# Varying a nanobody against a bacterial acyl carrier protein

The target was a bacterial acyl carrier protein, a small protein of the kind that shuttles acyl intermediates between biosynthetic enzymes. The structures and binding effects described here may be plausible, but all were computed and none was measured.

Target sequence: MTELRETVRQFILANFLQGEDPSNLTDDTELKESGILDSLSTLKLVSFLEETFKVEFEANDLDAGNLASLASIEKLVRSKQK

Starting nanobody (VHH) sequence: QVQLQESGGGLVQAGGSLRLSCAASGRIPSSGIMGWFRQAPGKEREFVAAVLSNGRFAYNADSVKGRFTISRDNAKNTVSLQMNSLKPEDTAVYYCAAIPLYYTDSDEFDYWGQGTQVTVSS

The target site was mostly helical, comprising F11, N15, much of the stretch from S39 to E51, A59 and L62, along with loop residues E56, F57 and E58. Numbering is sequential along each chain, rather than by an antibody convention. All changes were made in the binder, each variant being built on the baseline, the best design up to that point. The starting nanobody had no reliably predicted position on the target.

## The three binding loops

F57->Y/Y103->I ranked about level with the start. It added a hydroxyl to a CDR2 ring and replaced a CDR3 ring with a branched aliphatic side chain. The binder's placement stayed uncertain, so no contacts could be assigned.

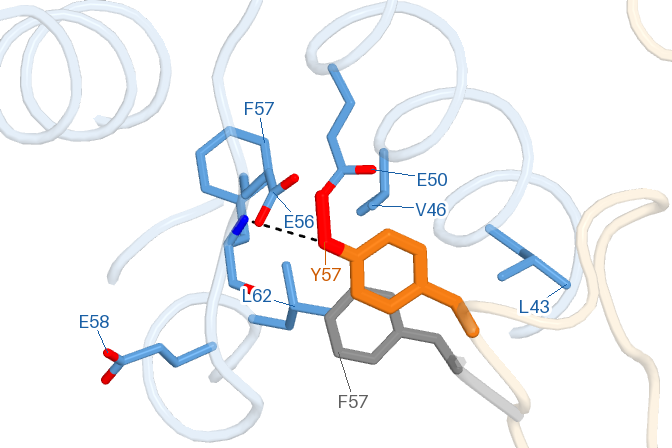
Binder F57->Y with target L43, V46, E50, E56, F57, E58 and L62; close-ups show the old side chain in gray, the new in orange and target residues in blue. The close-ups each come from a single predicted structure, whose polar contacts are dashed; only those that persist from model to model count as bonds in the text.

S31->T/F57->Y was likewise computed to be neutral. Pairing the same tyrosine with an extra methyl group in CDR1 still gave no dependable model of the complex.

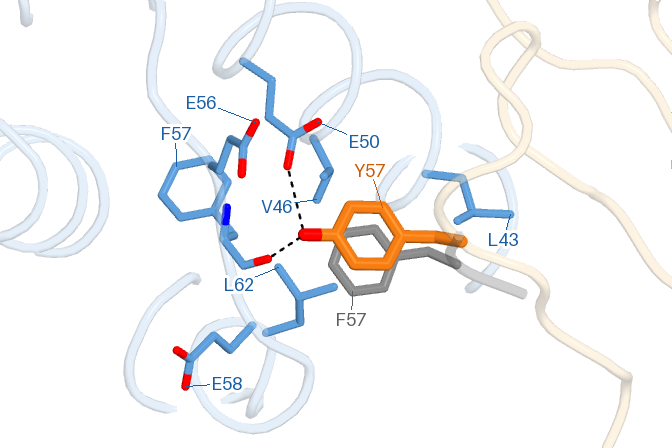
Binder F57->Y with target residues including L43, V46, E50 and L62.

I33->P/Y59->P made no appreciable difference to the ranking. Proline restricts the backbone, but placing one each in CDR1 and CDR2 did not settle the binder on the target.

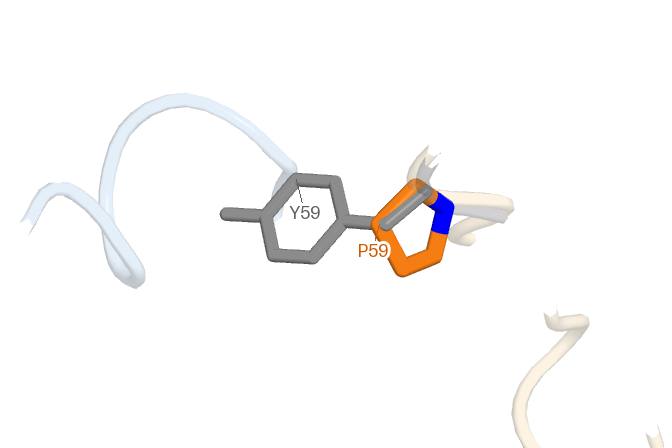
Binder Y59->P, with the old binder overlaid on the new pose and no target residue near enough to draw.

F57->R/L101->T/Y103->V brought neither a predicted gain nor a loss. A positive charge in CDR2 and two smaller side chains in CDR3 left the binding mode unresolved.

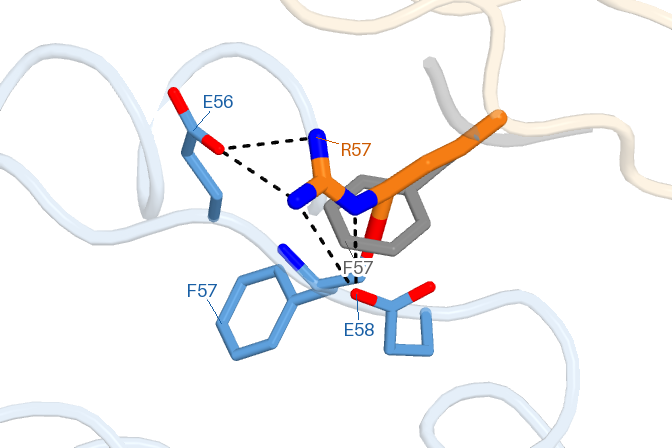
Binder F57->R with target E56, F57 and E58, the old binder overlaid on the new pose.

S31->M/L101->V also ranked about the same. With a longer nonpolar side chain in CDR1 and a shorter one in CDR3, the placement remained unreliable, and the starting sequence was still the baseline.

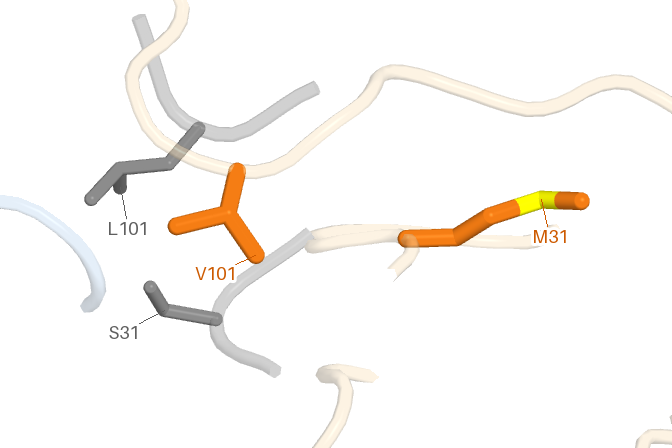
Binder L101->V/S31->M, with the old binder overlaid on the new pose and no target residue near enough to draw.

F57->L/L101->A gave a predicted gain and became the baseline. The binder now had a defined position, with its CDR2 L57 against target E58, A59 and L62, and its CDR3 A101 grazing target S47. Leucine may have fitted that partly nonpolar patch better than a rigid ring, while alanine may have let CDR3 approach the helix. Neither change was tested alone.

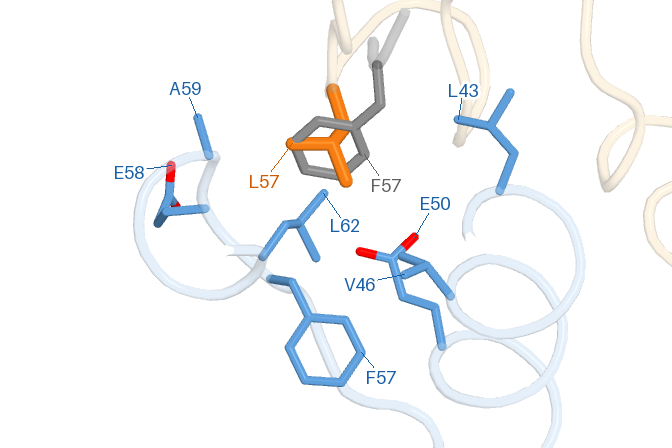
Binder F57->L with target residues including E58, A59 and L62.

## CDR2 and its neighbors along the target helix

L52->A/N54->S left the ranking essentially unchanged and was not kept. In CDR2, binder L52 had rested on target L43 and V46, whereas alanine only brushed L43 and S47. Binder S54 came just within reach of target E50, where asparagine had no consistent partner.

Elsewhere, binder I33 met target L40, binder A101 met target K44, and binder Y102 hydrogen-bonded to target E51. Binder F47 and A50 lost their packing on target L43, and binder S53 its hydrogen bond to target E50. These shifts may have roughly cancelled.

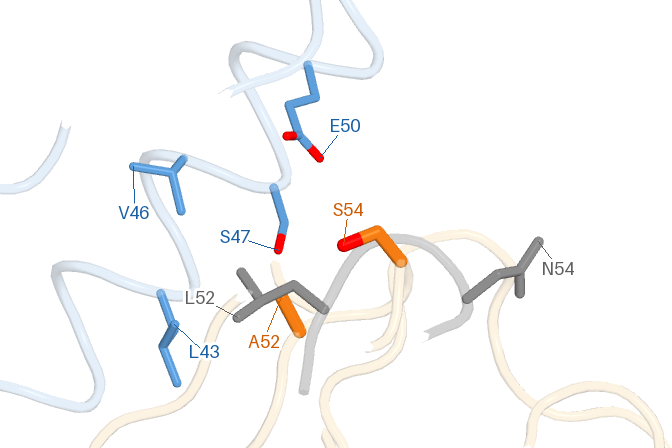
Binder L52->A/N54->S with target L43, V46, S47 and E50.

N54->S/Y59->I/Y103->P was expected to be a stronger binder, and all three changes were carried forward. In CDR2, binder Y59 had touched target S39 and L43; isoleucine retained both and added T42 and L62. Binder S54 had no lasting contact, and P103 in CDR3 just reached target N15. Binder F47, A50 and S53 lost the same contacts as in the preceding variant. The fit of a branched hydrophobic side chain between two target leucines was a plausible source of the gain, though it was not isolated.

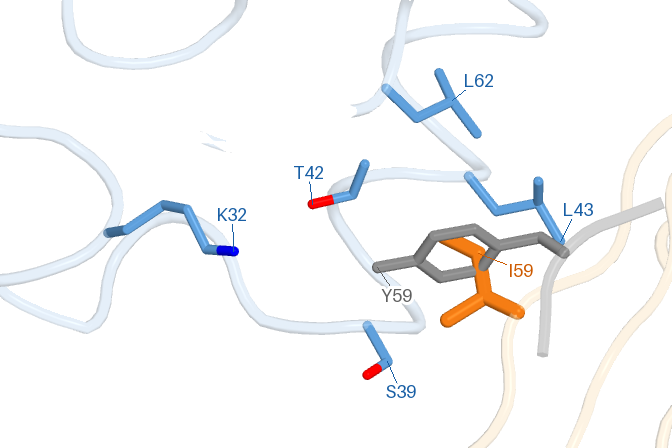
Binder Y59->I with target K32, S39, T42, L43 and L62.

S31->R/A50->S was computed to be unfavorable. Binder S31 in CDR1 had skimmed target S47, and arginine instead formed a salt bridge with target E51. At binder position 50 in CDR2, serine kept alanine's light contact with target L43 and added one with S39. An exposed salt bridge may have repaid little of the cost of ordering arginine, or the hydroxyl may have been poorly suited beside leucine.

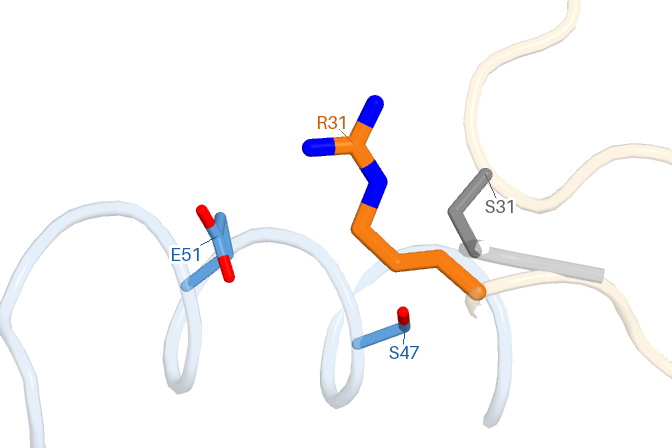
Binder S31->R with target S47 and E51.

A50->F/A101->L ranked worse. Binder F50 pressed against target L40 and L43, where alanine had hardly reached L43. Binder L101 kept alanine's contact with target K44 and added S47. The added contacts did not explain the loss, although extra bulk could have crowded the helix.

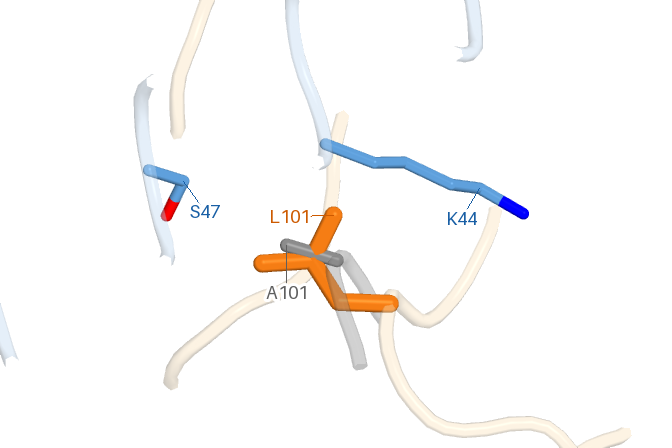
Binder A101->L with target K44 and S47.

L57->W/I59->V produced a predicted loss. Binder L57 had lain against target F57, E58 and A59, but tryptophan contacted L43 and L62 instead. Valine at binder position 59 held target S39 and L43 while giving up T42 and L62. Binder F47 also left target S39. Binder S31 gained a backbone hydrogen bond to target S47, and binder L52 packed there too, but these apparently did not make up for the reduced coverage of the loop and the nonpolar patch.

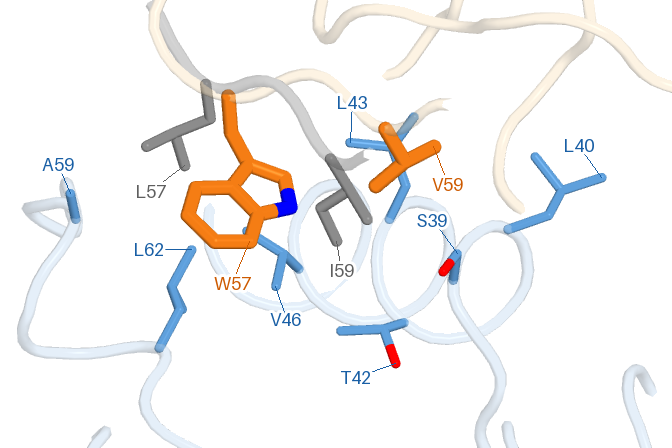
Binder L57->W/I59->V with target residues including S39, T42, L43, A59 and L62.

S31->D/A101->K was expected to bind more weakly. Aspartate lost binder S31's faint contact with target S47. Binder K101 traded alanine's contact with target K44 for packing and a hydrogen bond at S47, plus a salt bridge with E51. These polar interactions may not have covered the cost of stripping water from lysine, though the aspartate could also have been responsible.

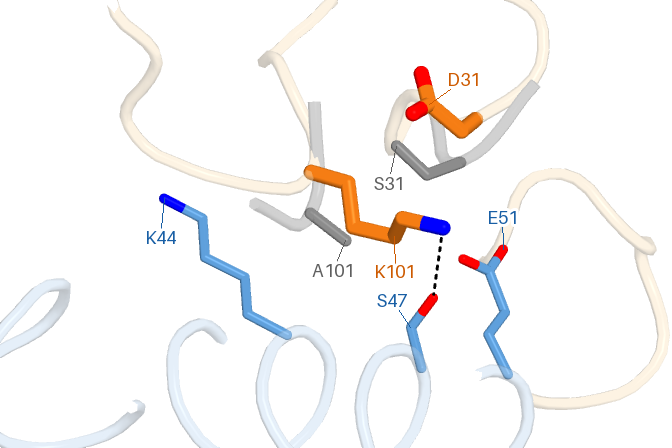
Binder A101->K/S31->D with target K44, S47 and E51.

L52->A/A58->S was computed to be favorable and replaced the baseline. Binder position 52 went from packing on target L43 to lightly touching L43 and S47, while position 58, also in CDR2, had no steady contact as either residue. Binder L57 shifted from target A59 to L62, which could have improved its hydrophobic fit. L52->A had been part of a neutral variant earlier, so either it depended on its surroundings or the serine mattered.

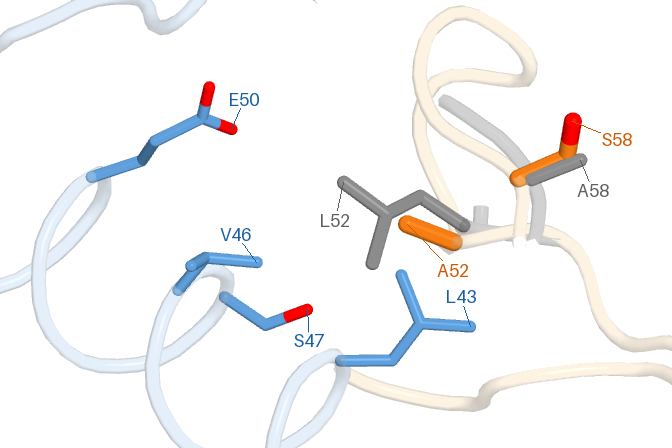
Binder L52->A/A58->S with target L43, V46, S47 and E50.

## The framework and the loop flanks

S31->N/V51->Y ranked better and was retained. Binder position 31 stayed clear of the target, and Y51 in CDR2 only grazed target L43, as valine had. The differences lay elsewhere: binder framework residue F37 gained target L40, and binder F47 gained L40 and L43, while binder I33 left L40. The gain may therefore have been indirect, through a shift that brought two aromatic rings onto exposed leucines.

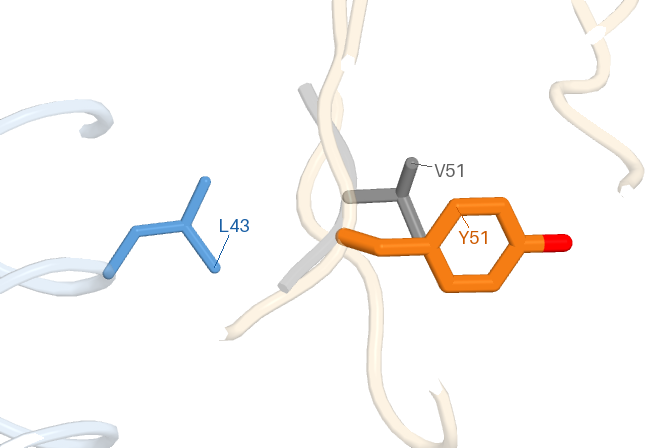
Binder V51->Y with target L43.

L57->Q/Y102->M caused a large predicted loss. Binder L57 had covered target F57, E58, A59 and L62. Glutamine kept only L62 as a packing partner and hydrogen-bonded to target E50 and the target F57 backbone, whose bond to binder R56 disappeared. In CDR3, binder Y102 had spanned target F11, S47, F48 and E51, but methionine reached only the last two. Binder P103 settled against target N15. The new contacts seemed a poor exchange for nonpolar and aromatic packing, though the loss could not be divided between the changes.

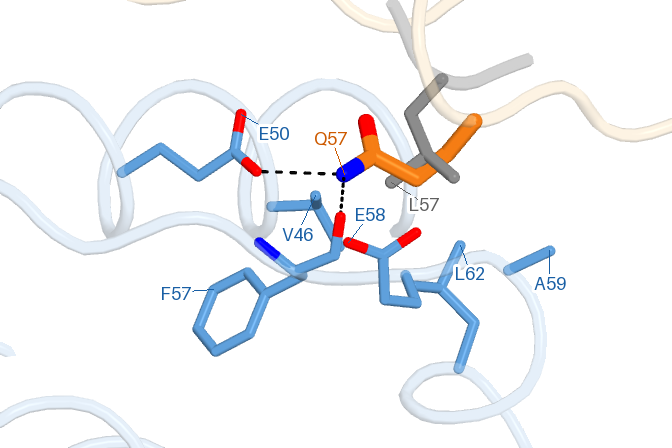
Binder L57->Q with target V46, E50, F57, E58, A59 and L62.

G32->T/S106->E yielded a predicted gain and became the baseline. Neither binder position, in CDR1 and CDR3 respectively, contacted the target consistently before or after, and binder L57 lost its contact with target F57. The contacts did not account for the result; replacing glycine might have steadied CDR1.

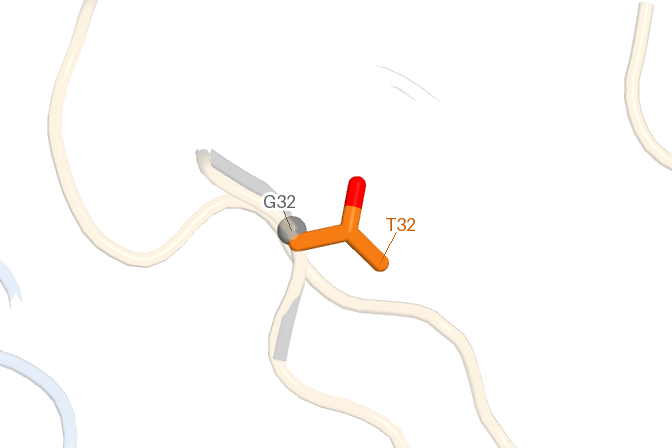
Binder G32->T, with no target residue near enough to draw.

R56->K/P100->Y/A101->D ranked far worse. Binder R56 in CDR2 had formed salt bridges with target E50 and E56, packed on E56 and hydrogen-bonded to the target F57 backbone. Lysine, lacking arginine's broad array of hydrogen-bond donors, kept only the E56 bridge.

In CDR3, binder Y100 skimmed target K44, as proline had. Binder A101 had lightly touched target F11, K44 and S47, whereas aspartate sat against S47 with its negative charge close to target E51. Binder P103 gained target N15, but binder Y102 lost F11, S47 and F48. The reduced polar network, charge repulsion and lost tyrosine packing could all have contributed.

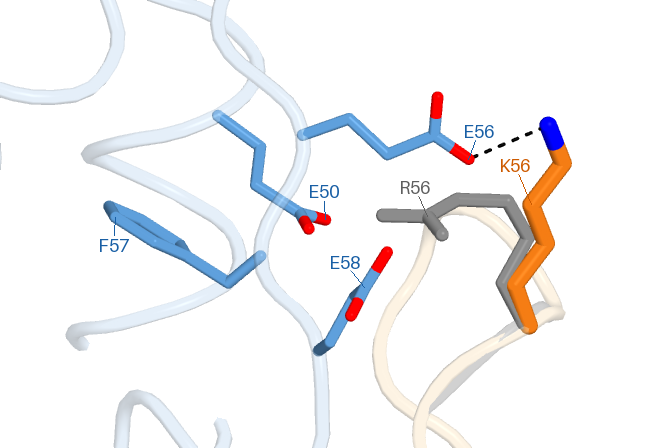
Binder R56->K with target E50, E56, F57 and E58.

## The assembled interface

The best design was the baseline reached with G32->T/S106->E. It ranked far better than the start and had a confidently predicted interface. In full, it carried S31->N/G32->T/V51->Y/L52->A/N54->S/F57->L/A58->S/Y59->I/L101->A/Y103->P/S106->E.

Final nanobody sequence: QVQLQESGGGLVQAGGSLRLSCAASGRIPSNTIMGWFRQAPGKEREFVAAYASSGRLSINADSVKGRFTISRDNAKNTVSLQMNSLKPEDTAVYYCAAIPAYPTDEDEFDYWGQGTQVTVSS

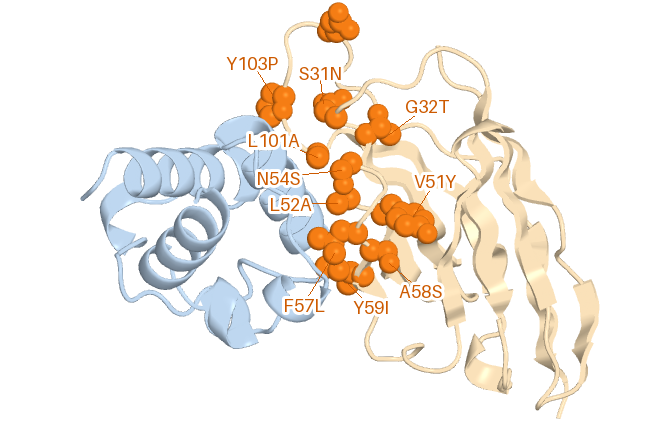
The whole final complex, with the target in pale blue, the binder in pale orange and side chains that differ from the start as orange spheres.

The predictions favored hydrophobic cover for target L40, L43 and L62. Binder F37 and F47 shared target L40, with F47 extending to S39 and L43, and binder I33 lay on target L43 and K44. Medium-sized aliphatic side chains suited CDR2: binder L57 against target E58, A59 and L62, and binder I59 against target S39, T42, L43 and L62. In CDR3, the favored residue was aromatic Y102, spanning target F11, S47, F48 and E51.

At the polar part of the site, the models favored arginine at binder position 56, linking target E50, E56 and the F57 backbone. Small hydroxyl side chains completed the network, with binder S53 hydrogen-bonded to target S47 and binder S54 to target E50.

Because changes always came in groups, the cautions apply to combinations. The predictions favored keeping alanine at binder positions 50 and 101, and especially disfavored the variant that put an acid near target E51 and replaced binder R56. They also argued against designs with tryptophan or glutamine at binder position 57, valine at 59 or methionine at 102. Variants that added a salt bridge to target E51 ranked worse both times, so the predictions favored preserving the fitted packing and the arginine network over adding charged contacts.